The binder in this post covers one broad face of its target, dihydrofolate reductase from Pancrustacea, the enzyme that regenerates tetrahydrofolate for nucleotide synthesis. That face is a mix of surfaces: the exposed edges of two strands, the side of a helix, and several loops. Greasy patches sit beside charged side chains, so a binder has to satisfy both. The binder is a 73-residue minibinder. Its strands line up with the target's strands, and its long helix lies across the loops and the greasy ground between them.

Nothing here is measured: the structures are modelled, and every verdict on binding comes from a computed estimate of how good the interface is.

Target sequence: MSVKLNVIVAVSENMGIGINGELPWRLKKEMAYFKRMTKCTNDSSKQNAVIMGRKTWESIPGKNRPLDGRINVVLSRQNLMLGPNVLVCNSLNSALHRLQEPPLAGTIEFIPALSSTSFLLQEAMTSPHCFRIYLTKVLKAFKCDTFLPEVPGNTFRLVR

Starting binder: QVYEISVRGGGRTYYFRARVVEDDDDDDDDEVWRLRLELLRGPNSDDRGLFLYLLYYLLRLWSRRRRDRRRRQ

Co-folded model of the target and the binder:
Amino acid sequence: MSVKLNVIVAVSENMGIGINGELPWRLKKEMAYFKRMTKCTNDSSKQNAVIMGRKTWESIPGKNRPLDGRINVVLSRQNLMLGPNVLVCNSLNSALHRLQEPPLAGTIEFIPALSSTSFLLQEAMTSPHCFRIYLTKVLKAFKCDTFLPEVPGNTFRLVR
Amino acid sequence: QVYEISVRGGGRTYYFRARVVEDDDDDDDDEVWRLRLELLRGPNSDDRGLFLYLLYYLLRLWSRRRRDRRRRQ
Repeated sequence: MSVKLNVIVAVSENMGIGINGELPWRLKKEMAYFKRMTKCTNDSSKQNAVIMGRKTWESIPGKNRPLDGRINVVLSRQNLMLGPNVLVCNSLNSALHRLQEPPLAGTIEFIPALSSTSFLLQEAMTSPHCFRIYLTKVLKAFKCDTFLPEVPGNTFRLVR
Repeated sequence: QVYEISVRGGGRTYYFRARVVEDDDDDDDDEVWRLRLELLRGPNSDDRGLFLYLLYYLLRLWSRRRRDRRRRQ
């Protein structure tokens, strides 16, 4: 059975997705949307697993970490000890593998990846497990150091 | 609303489903637009430009359409 990966990306009016590995904004409504989308399940016997980079993890206020009711997966090449209830993996592929192993196998309904860096975004979007992309455009400009890349003209075209 | 989209590039055709996620009755938040994009059918692709092209294009089209609808209300 193939695991299904979902990509969460938010883009500002100036096409930014991140600053220093974190989201460029802290909007109350976007945080509420994020919680609702990542926590809700159709099967009450299952949980969701949220994949995020280390800096995104660190940007969550300590009182809100780990994200309750969800399996927290933090990507880092460093040997981090974030507590017994947080999985630390050195790559997206190793995280997906771990989520398919006992005791977690079969207990996870939805696997969103929060993409605030171009590396995680590109890795997730090119993964053979990529199933859906959840895009939000924030209609304000923010200071960013990472942006949604422009596509070279005439490479692709809509057919219908 | 659900749209099925075909994109041609490099002699291949890719098929996507785009669902607009609307925030009914959200008076404070003209600030965001949301989309759900799902690959329906096509070859496995590590062509990063394909998804970026589609995200960029849909985001601009959707933002314009929602802004027009609110202005008419």

In the starting model, binder strand 1 (S6 to R8) pairs with target residues R157 to V159, while binder strand 3 (V32 to E38) runs along target residues R132 to V138. Helix 1 of the binder, from L50 onward, reaches target residues M125, I133, L148 and P149. Each variant below is compared with the baseline, meaning the best design so far.

## I5R

Looking at I5R, the predicted binding verdict is unfavorable, and by a wide margin. The baseline keeps I5. This residue sits on the binder's strand 1, where it only grazes the target's L158. With R5 in its place, the model no longer settles on a convincing arrangement of the two proteins, so there are no new contacts to read. One plausible reason is that a long, charged side chain is a poor substitute for a greasy one beside a leucine.

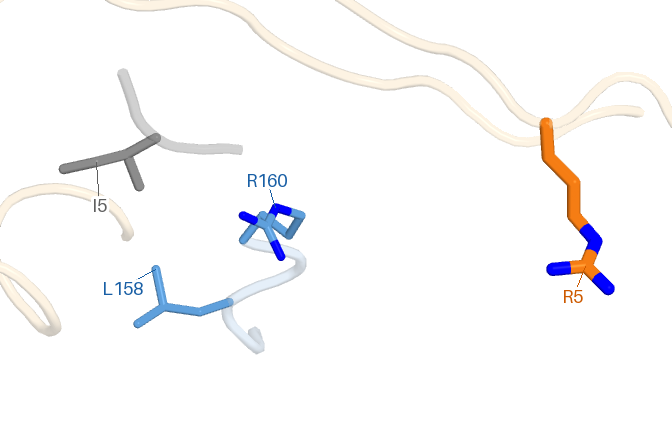
I5R, with the variant laid onto the earlier design's pose: the old side chain is gray, the new one orange, and the target's L158 and R160 blue. Here and below, any dashes link polar atoms that lie close in one sampled model; the description keeps to bonds found in a majority of the models.

## R36E

Given R36E, the model would expect binding that is improved, so E36 joins the baseline. Position 36 is on the binder's strand 3. There, R36 lies against the target's R132 and Y134, which puts two positive charges close together. E36 keeps the contact with Y134 and no longer touches R132. Removing that repulsion probably helps. Elsewhere, the binder's Y56 picks up a contact with the target's P149.

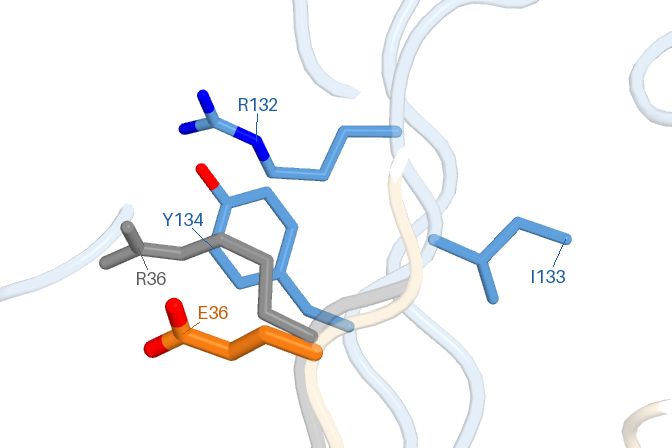
R36E on the binder's strand 3, near the target's R132, I133 and Y134.

## E38L

Honestly, the E38L mutant looks like a step backward in the prediction, and E38 stays. This residue is two places further along strand 3, where it touches the target's F131 and R132 and forms a salt bridge with R132. L38 still touches both residues but cannot form the salt bridge. The likely cost is that lost charge pairing. A few helix contacts also shift, with F51 and L55 each gaining one and losing one.

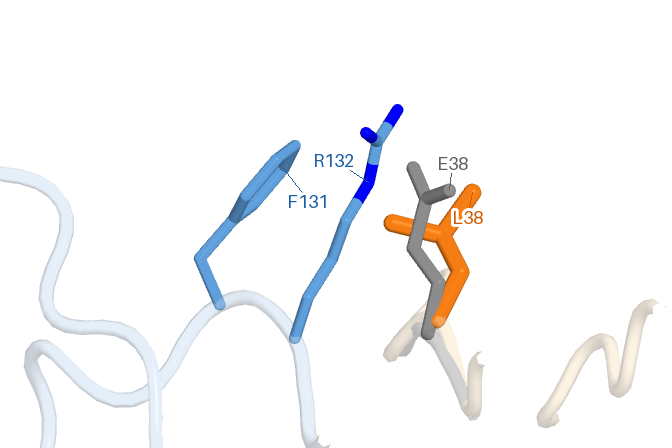
E38L on the binder's strand 3, beside the target's F131 and R132.

## R34N

So here's the deal with the R34N variant: it is predicted to bind the target worse, and the baseline keeps R34. From the middle of strand 3, R34 makes a salt bridge with the target's E30, lies against Y33 and T136, and hydrogen-bonds to T136. N34 keeps the hydrogen bond and the Y33 contact but loses the rest. Asparagine is shorter and uncharged, so it cannot replace the salt bridge, which probably accounts for the drop.

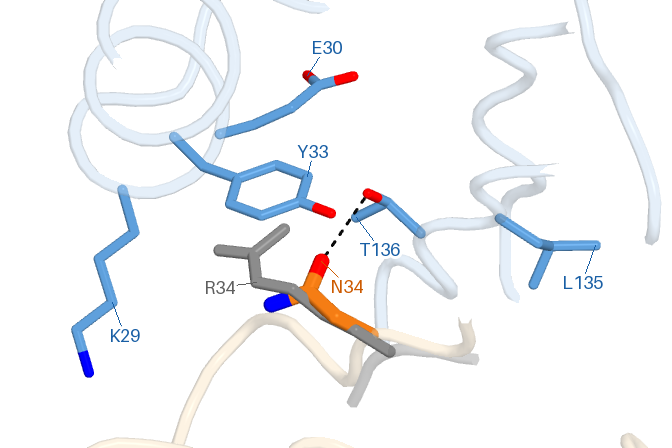
R34N on the binder's strand 3, with the target's K29, E30, Y33, L135 and T136.

## S6R

Per the model, binding after S6R, relative to the baseline, moves upward, and R6 is carried forward. S6 is on strand 1, where its backbone pairs with the backbone of the target's V159 and its side chain touches the same residue. R6 keeps all of that, and its longer side chain adds a hydrogen bond to the backbone of R160. That extra reach may explain the gain, although small changes also appear around V32, F51 and Y53.

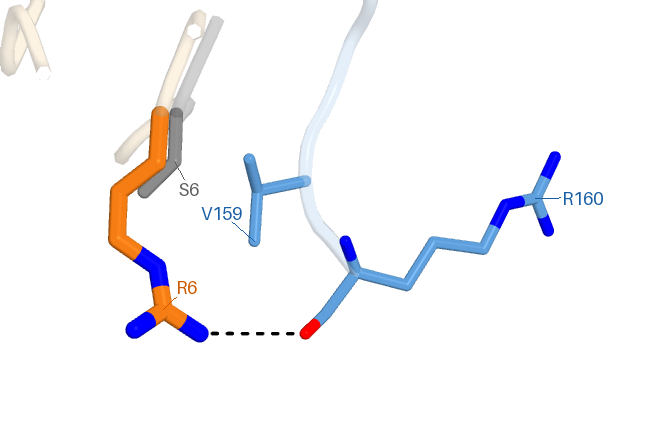
S6R on the binder's strand 1, near the target's V159 and R160.

## Y56Q

Per the model, Y56Q probably lowers affinity for the target, and the baseline keeps Y56. This tyrosine sits on helix 1 among the target's M15, L148, P149, E150 and V151. It touches all five and hydrogen-bonds to the backbone of L148 and P149. Q56 still makes two backbone hydrogen bonds, now to P149 and V151, but of the five it rests only against E150. The loss of a broad aromatic ring from a largely greasy pocket is the likely problem.

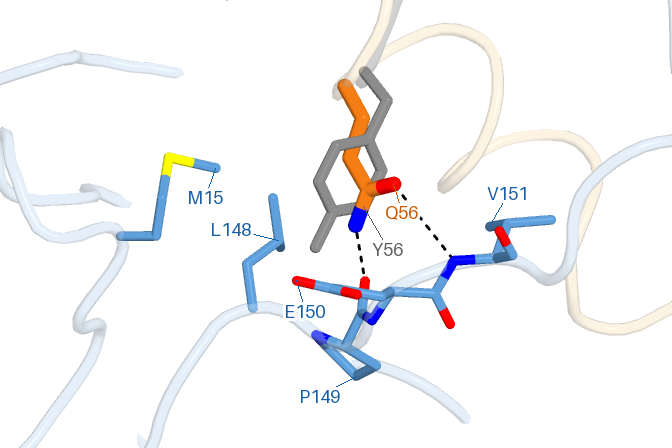
Y56Q on the binder's helix 1, surrounded by the target's M15, L148, P149, E150 and V151.

## E31P with L35I

Looking at E31P and L35I together, the predicted binding verdict is favorable, and both replacements enter the baseline. E31 is in the loop before strand 3, where its backbone pairs with the target's L139. P31 loses that bond and only brushes K29 and L139. On strand 3, I35 keeps the backbone pairing of L35 with the target's L135 and adds side-chain contact with it. Elsewhere, the backbone of the binder's D23 now hydrogen-bonds to K29. Since the two replacements arrive together, neither can be credited alone.

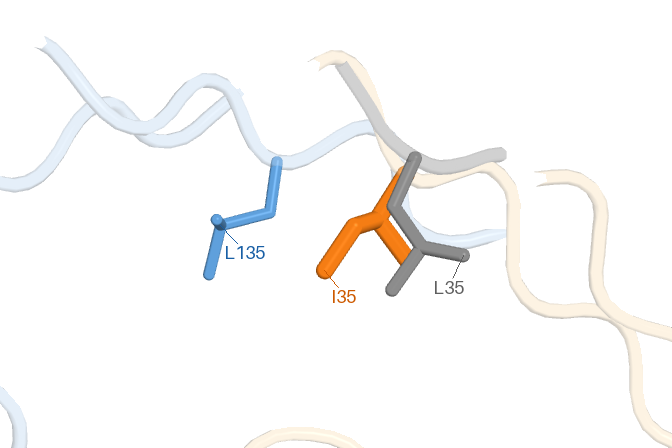
L35I on the binder's strand 3, facing the target's L135.

## W33T

Given W33T, the model would expect binding that is diminished, so W33 stays. This tryptophan is on strand 3, where its backbone pairs with the target's K137 and its side chain covers K137 and L139. T33 keeps the backbone pairing but loses both side-chain contacts. P31 does gain a backbone hydrogen bond and contact with L139, yet that doesn't rescue the prediction. Threonine is probably just too small to cover the same ground.

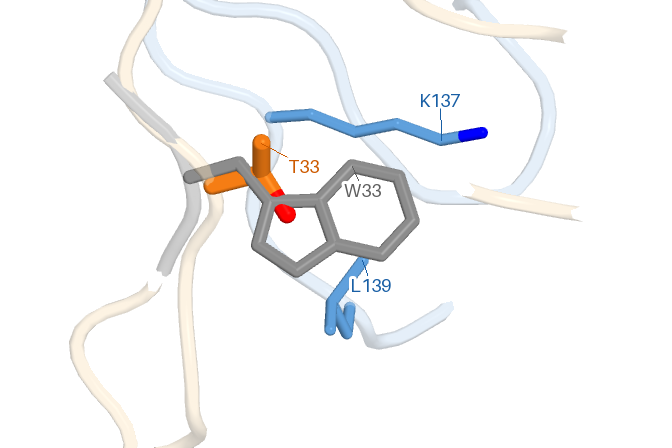
W33T on the binder's strand 3, near the target's K137 and L139.

## E38I

Honestly, the E38I mutant looks like a large step backward in the prediction, and E38 stays once more. In the baseline, E38 still touches the target's F131 and R132 and holds its salt bridge with R132. I38 keeps only the contact with R132. As with E38L, a greasy side chain cannot pair with the arginine's charge, which is the likeliest reason. Further away, D23 loses its bonds to the target's K29, while the binder's E22 forms a salt bridge with that lysine.

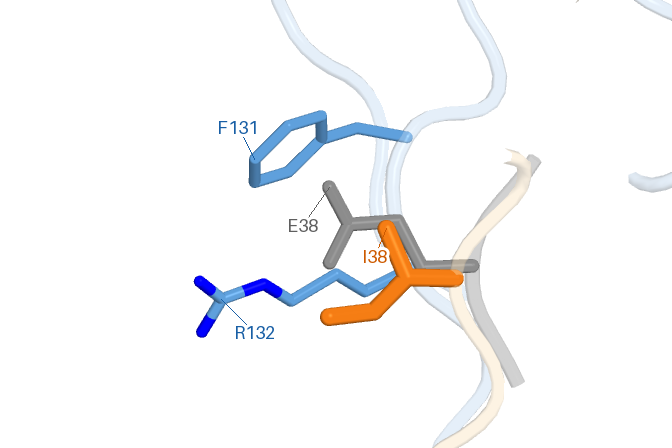
E38I on the binder's strand 3, beside the target's F131 and R132.

## R8Q

So here's the deal with the R8Q variant: it is predicted to bind the target about the same, so the baseline keeps R8. On strand 1, R8 pairs backbone to backbone with the target's R157 and lies against V159. Q8 preserves both contacts and adds a hydrogen bond to R157. Glutamine is polar like arginine but uncharged, and the model seems content with either here.

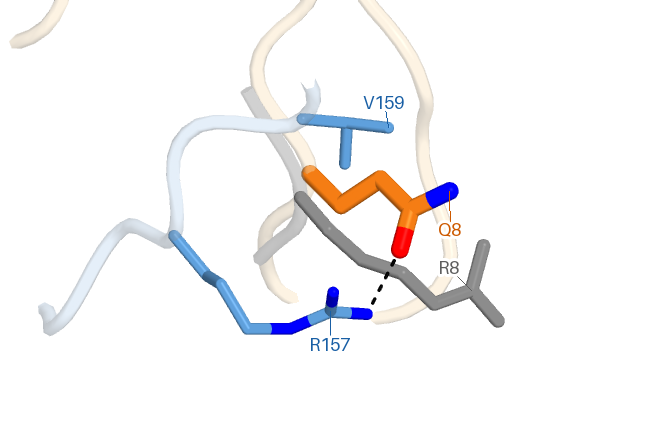
R8Q on the binder's strand 1, near the target's R157 and V159.

## G9R

Per the model, binding after G9R, relative to the baseline, moves neither up nor down, and G9 remains. This glycine, near the end of strand 1, just skims the target's T155 and F156. R9 settles more firmly against F156, while the binder's Y53 loses its contact with L158. The small gain and small loss may simply cancel.

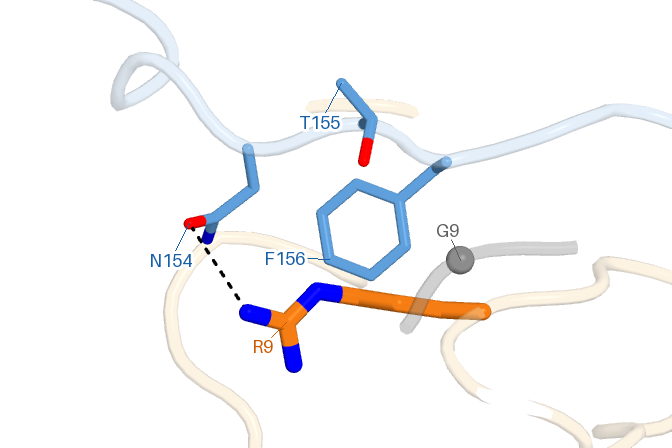
G9R on the binder's strand 1, by the target's N154, T155 and F156.

## L52F

Per the model, L52F probably lowers affinity for the target, and by a lot, so L52 stays. This leucine is on helix 1, tucked against the target's M125, L148 and P149. F52 touches all three and adds L121 and Q122, so the list of contacts grows while the prediction falls. Y56 does lose its hydrogen bond to the backbone of P149, but the contacts don't really explain so large a drop. The bulkier ring may fit poorly here.

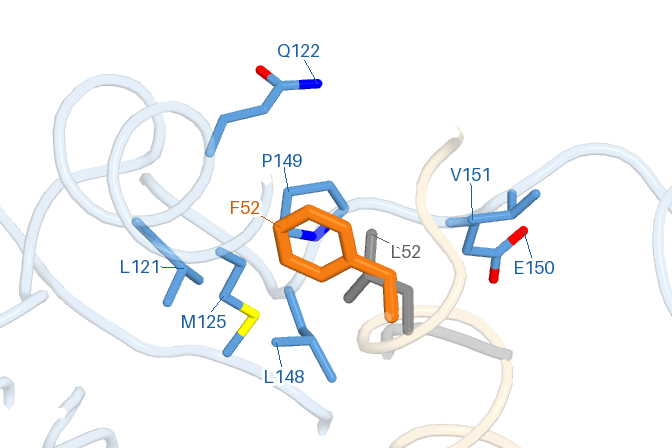
L52F on the binder's helix 1, with the target's L121, Q122, M125, L148, P149, E150 and V151.

## R48Y

Looking at R48Y, the predicted binding verdict is unfavorable, and the baseline keeps R48. This arginine is in the loop before helix 1, where it has only slight contact with the target's P152 and F156. Y48 turns to a different patch and touches Q122, M125, T126 and P149. Y53 gains contacts too. Nothing in these contacts explains the decline: the variant appears to touch more of the target, yet scores worse.

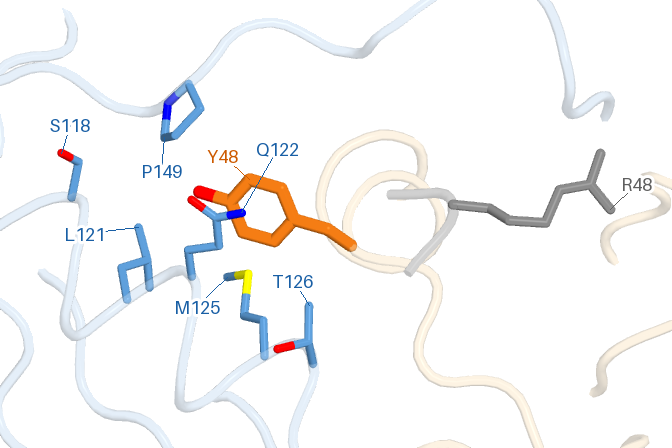
R48Y in the loop before the binder's helix 1, with the old binder laid onto the new pose and the target's S118, L121, Q122, M125, T126 and P149 shown.

## R34Q

Given R34Q, the model would expect binding that is strongly diminished, so R34 stays. The baseline arginine still has its salt bridge with the target's E30, its hydrogen bond to T136, and its contacts with Y33 and T136. Q34 keeps only the contacts with Y33 and T136. Like R34N, this variant has no positive charge to offer E30, which is the likeliest reason for the loss. The D23 backbone hydrogen bond to K29 disappears as well.

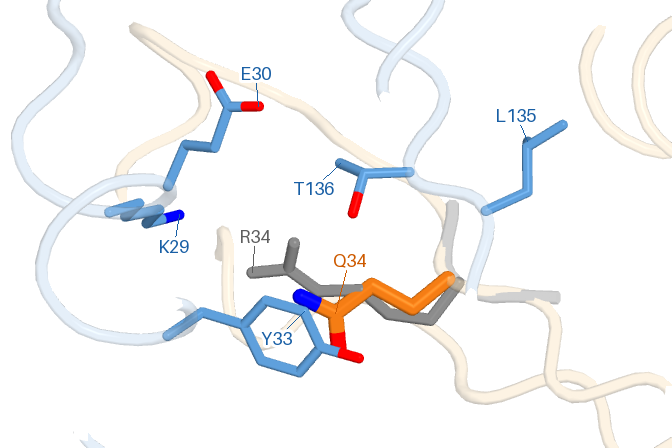
R34Q on the binder's strand 3, with the target's K29, E30, Y33, L135 and T136.

## S45T

Honestly, the S45T mutant looks like a wash in the prediction, and S45 stays. The residue lies in the loop between strand 3 and helix 1, at the margin of the interface, with only a light touch on the target's P128. T45 has the same light touch. The two side chains are similar in size and polarity, so little change is unsurprising.

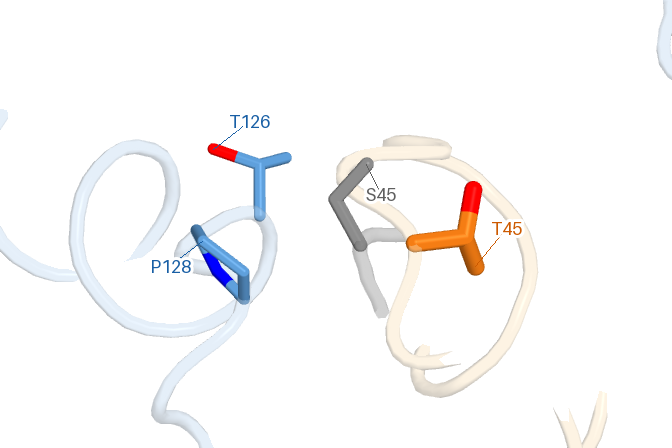
S45T in a binder loop, near the target's T126 and P128.

## V32R with Y56Q

So here's the deal with the V32R and Y56Q variant: it is predicted to bind the target far worse, and neither replacement is kept. On strand 3, V32 rests against the target's T136 and V138. R32 gives up both, gaining a salt bridge with E30 but also sitting close to the positive K29. On helix 1, Q56 again loses the tyrosine's contacts with M15, L148 and V151. W33 also loses its contacts with K137 and L139. Y56Q alone was already predicted to be worse, so the share due to V32R is unclear.

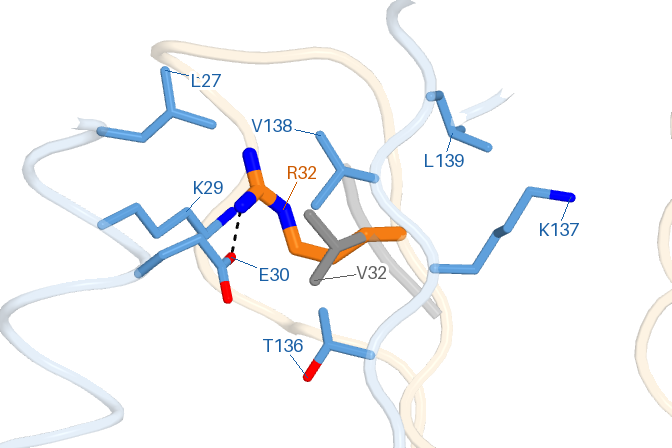
V32R on the binder's strand 3, with the target's L27, K29, E30, T136, K137, V138 and L139.

## The best design

The best design carries R36E, S6R, E31P and L35I, and it is predicted to bind far better than the starting binder.

Final binder: QVYEIRVRGGGRTYYFRARVVEDDDDDDDDPVWRIELELLRGPNSDDRGLFLYLLYYLLRLWSRRRRDRRRRQ

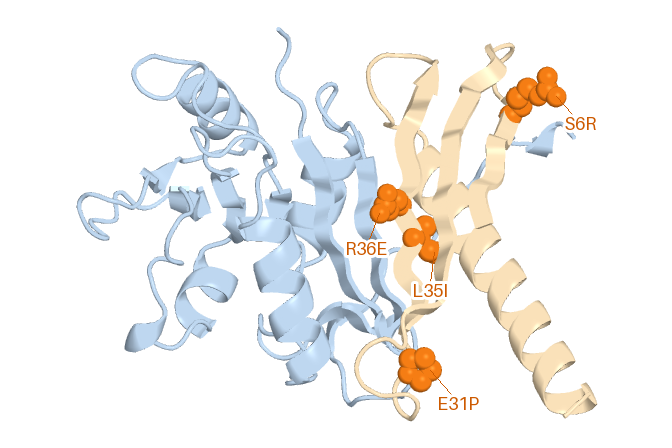
The whole final complex, with the target in pale blue, the binder in pale orange, and the side chains that differ from the start as orange spheres.

## What this target wants from a binder

The predictions favor matching charges along strand 3. Position 34 wants an arginine to meet the target's E30; both shorter, uncharged replacements do worse. Position 38 wants a glutamate to meet R132; leucine and isoleucine both do worse. Position 36, near that same R132, does better with glutamate than with arginine.

They also favor well-fitted bulk. W33 covers K137 and L139, Y56 fills the pocket around M15, L148 and V151, and L52 suits its spot better than the larger phenylalanine. Position 5 favors isoleucine over arginine. V32 probably belongs on this list, though it was only tested alongside Y56Q.

Arginine at position 6 is favored over serine, but its hydrogen bond to R160 is absent from the final model, so the reason remains open. Proline at 31 and isoleucine at 35 are favored as a pair. Positions 8, 9 and 45 tolerate the changes tried.

What to avoid is positive charge beside R132, greasy side chains where a salt bridge is available, and small or slender side chains where an aromatic ring does the covering. Extra contacts are no guarantee either: L52F and R48Y both add them, and both are predicted to bind worse.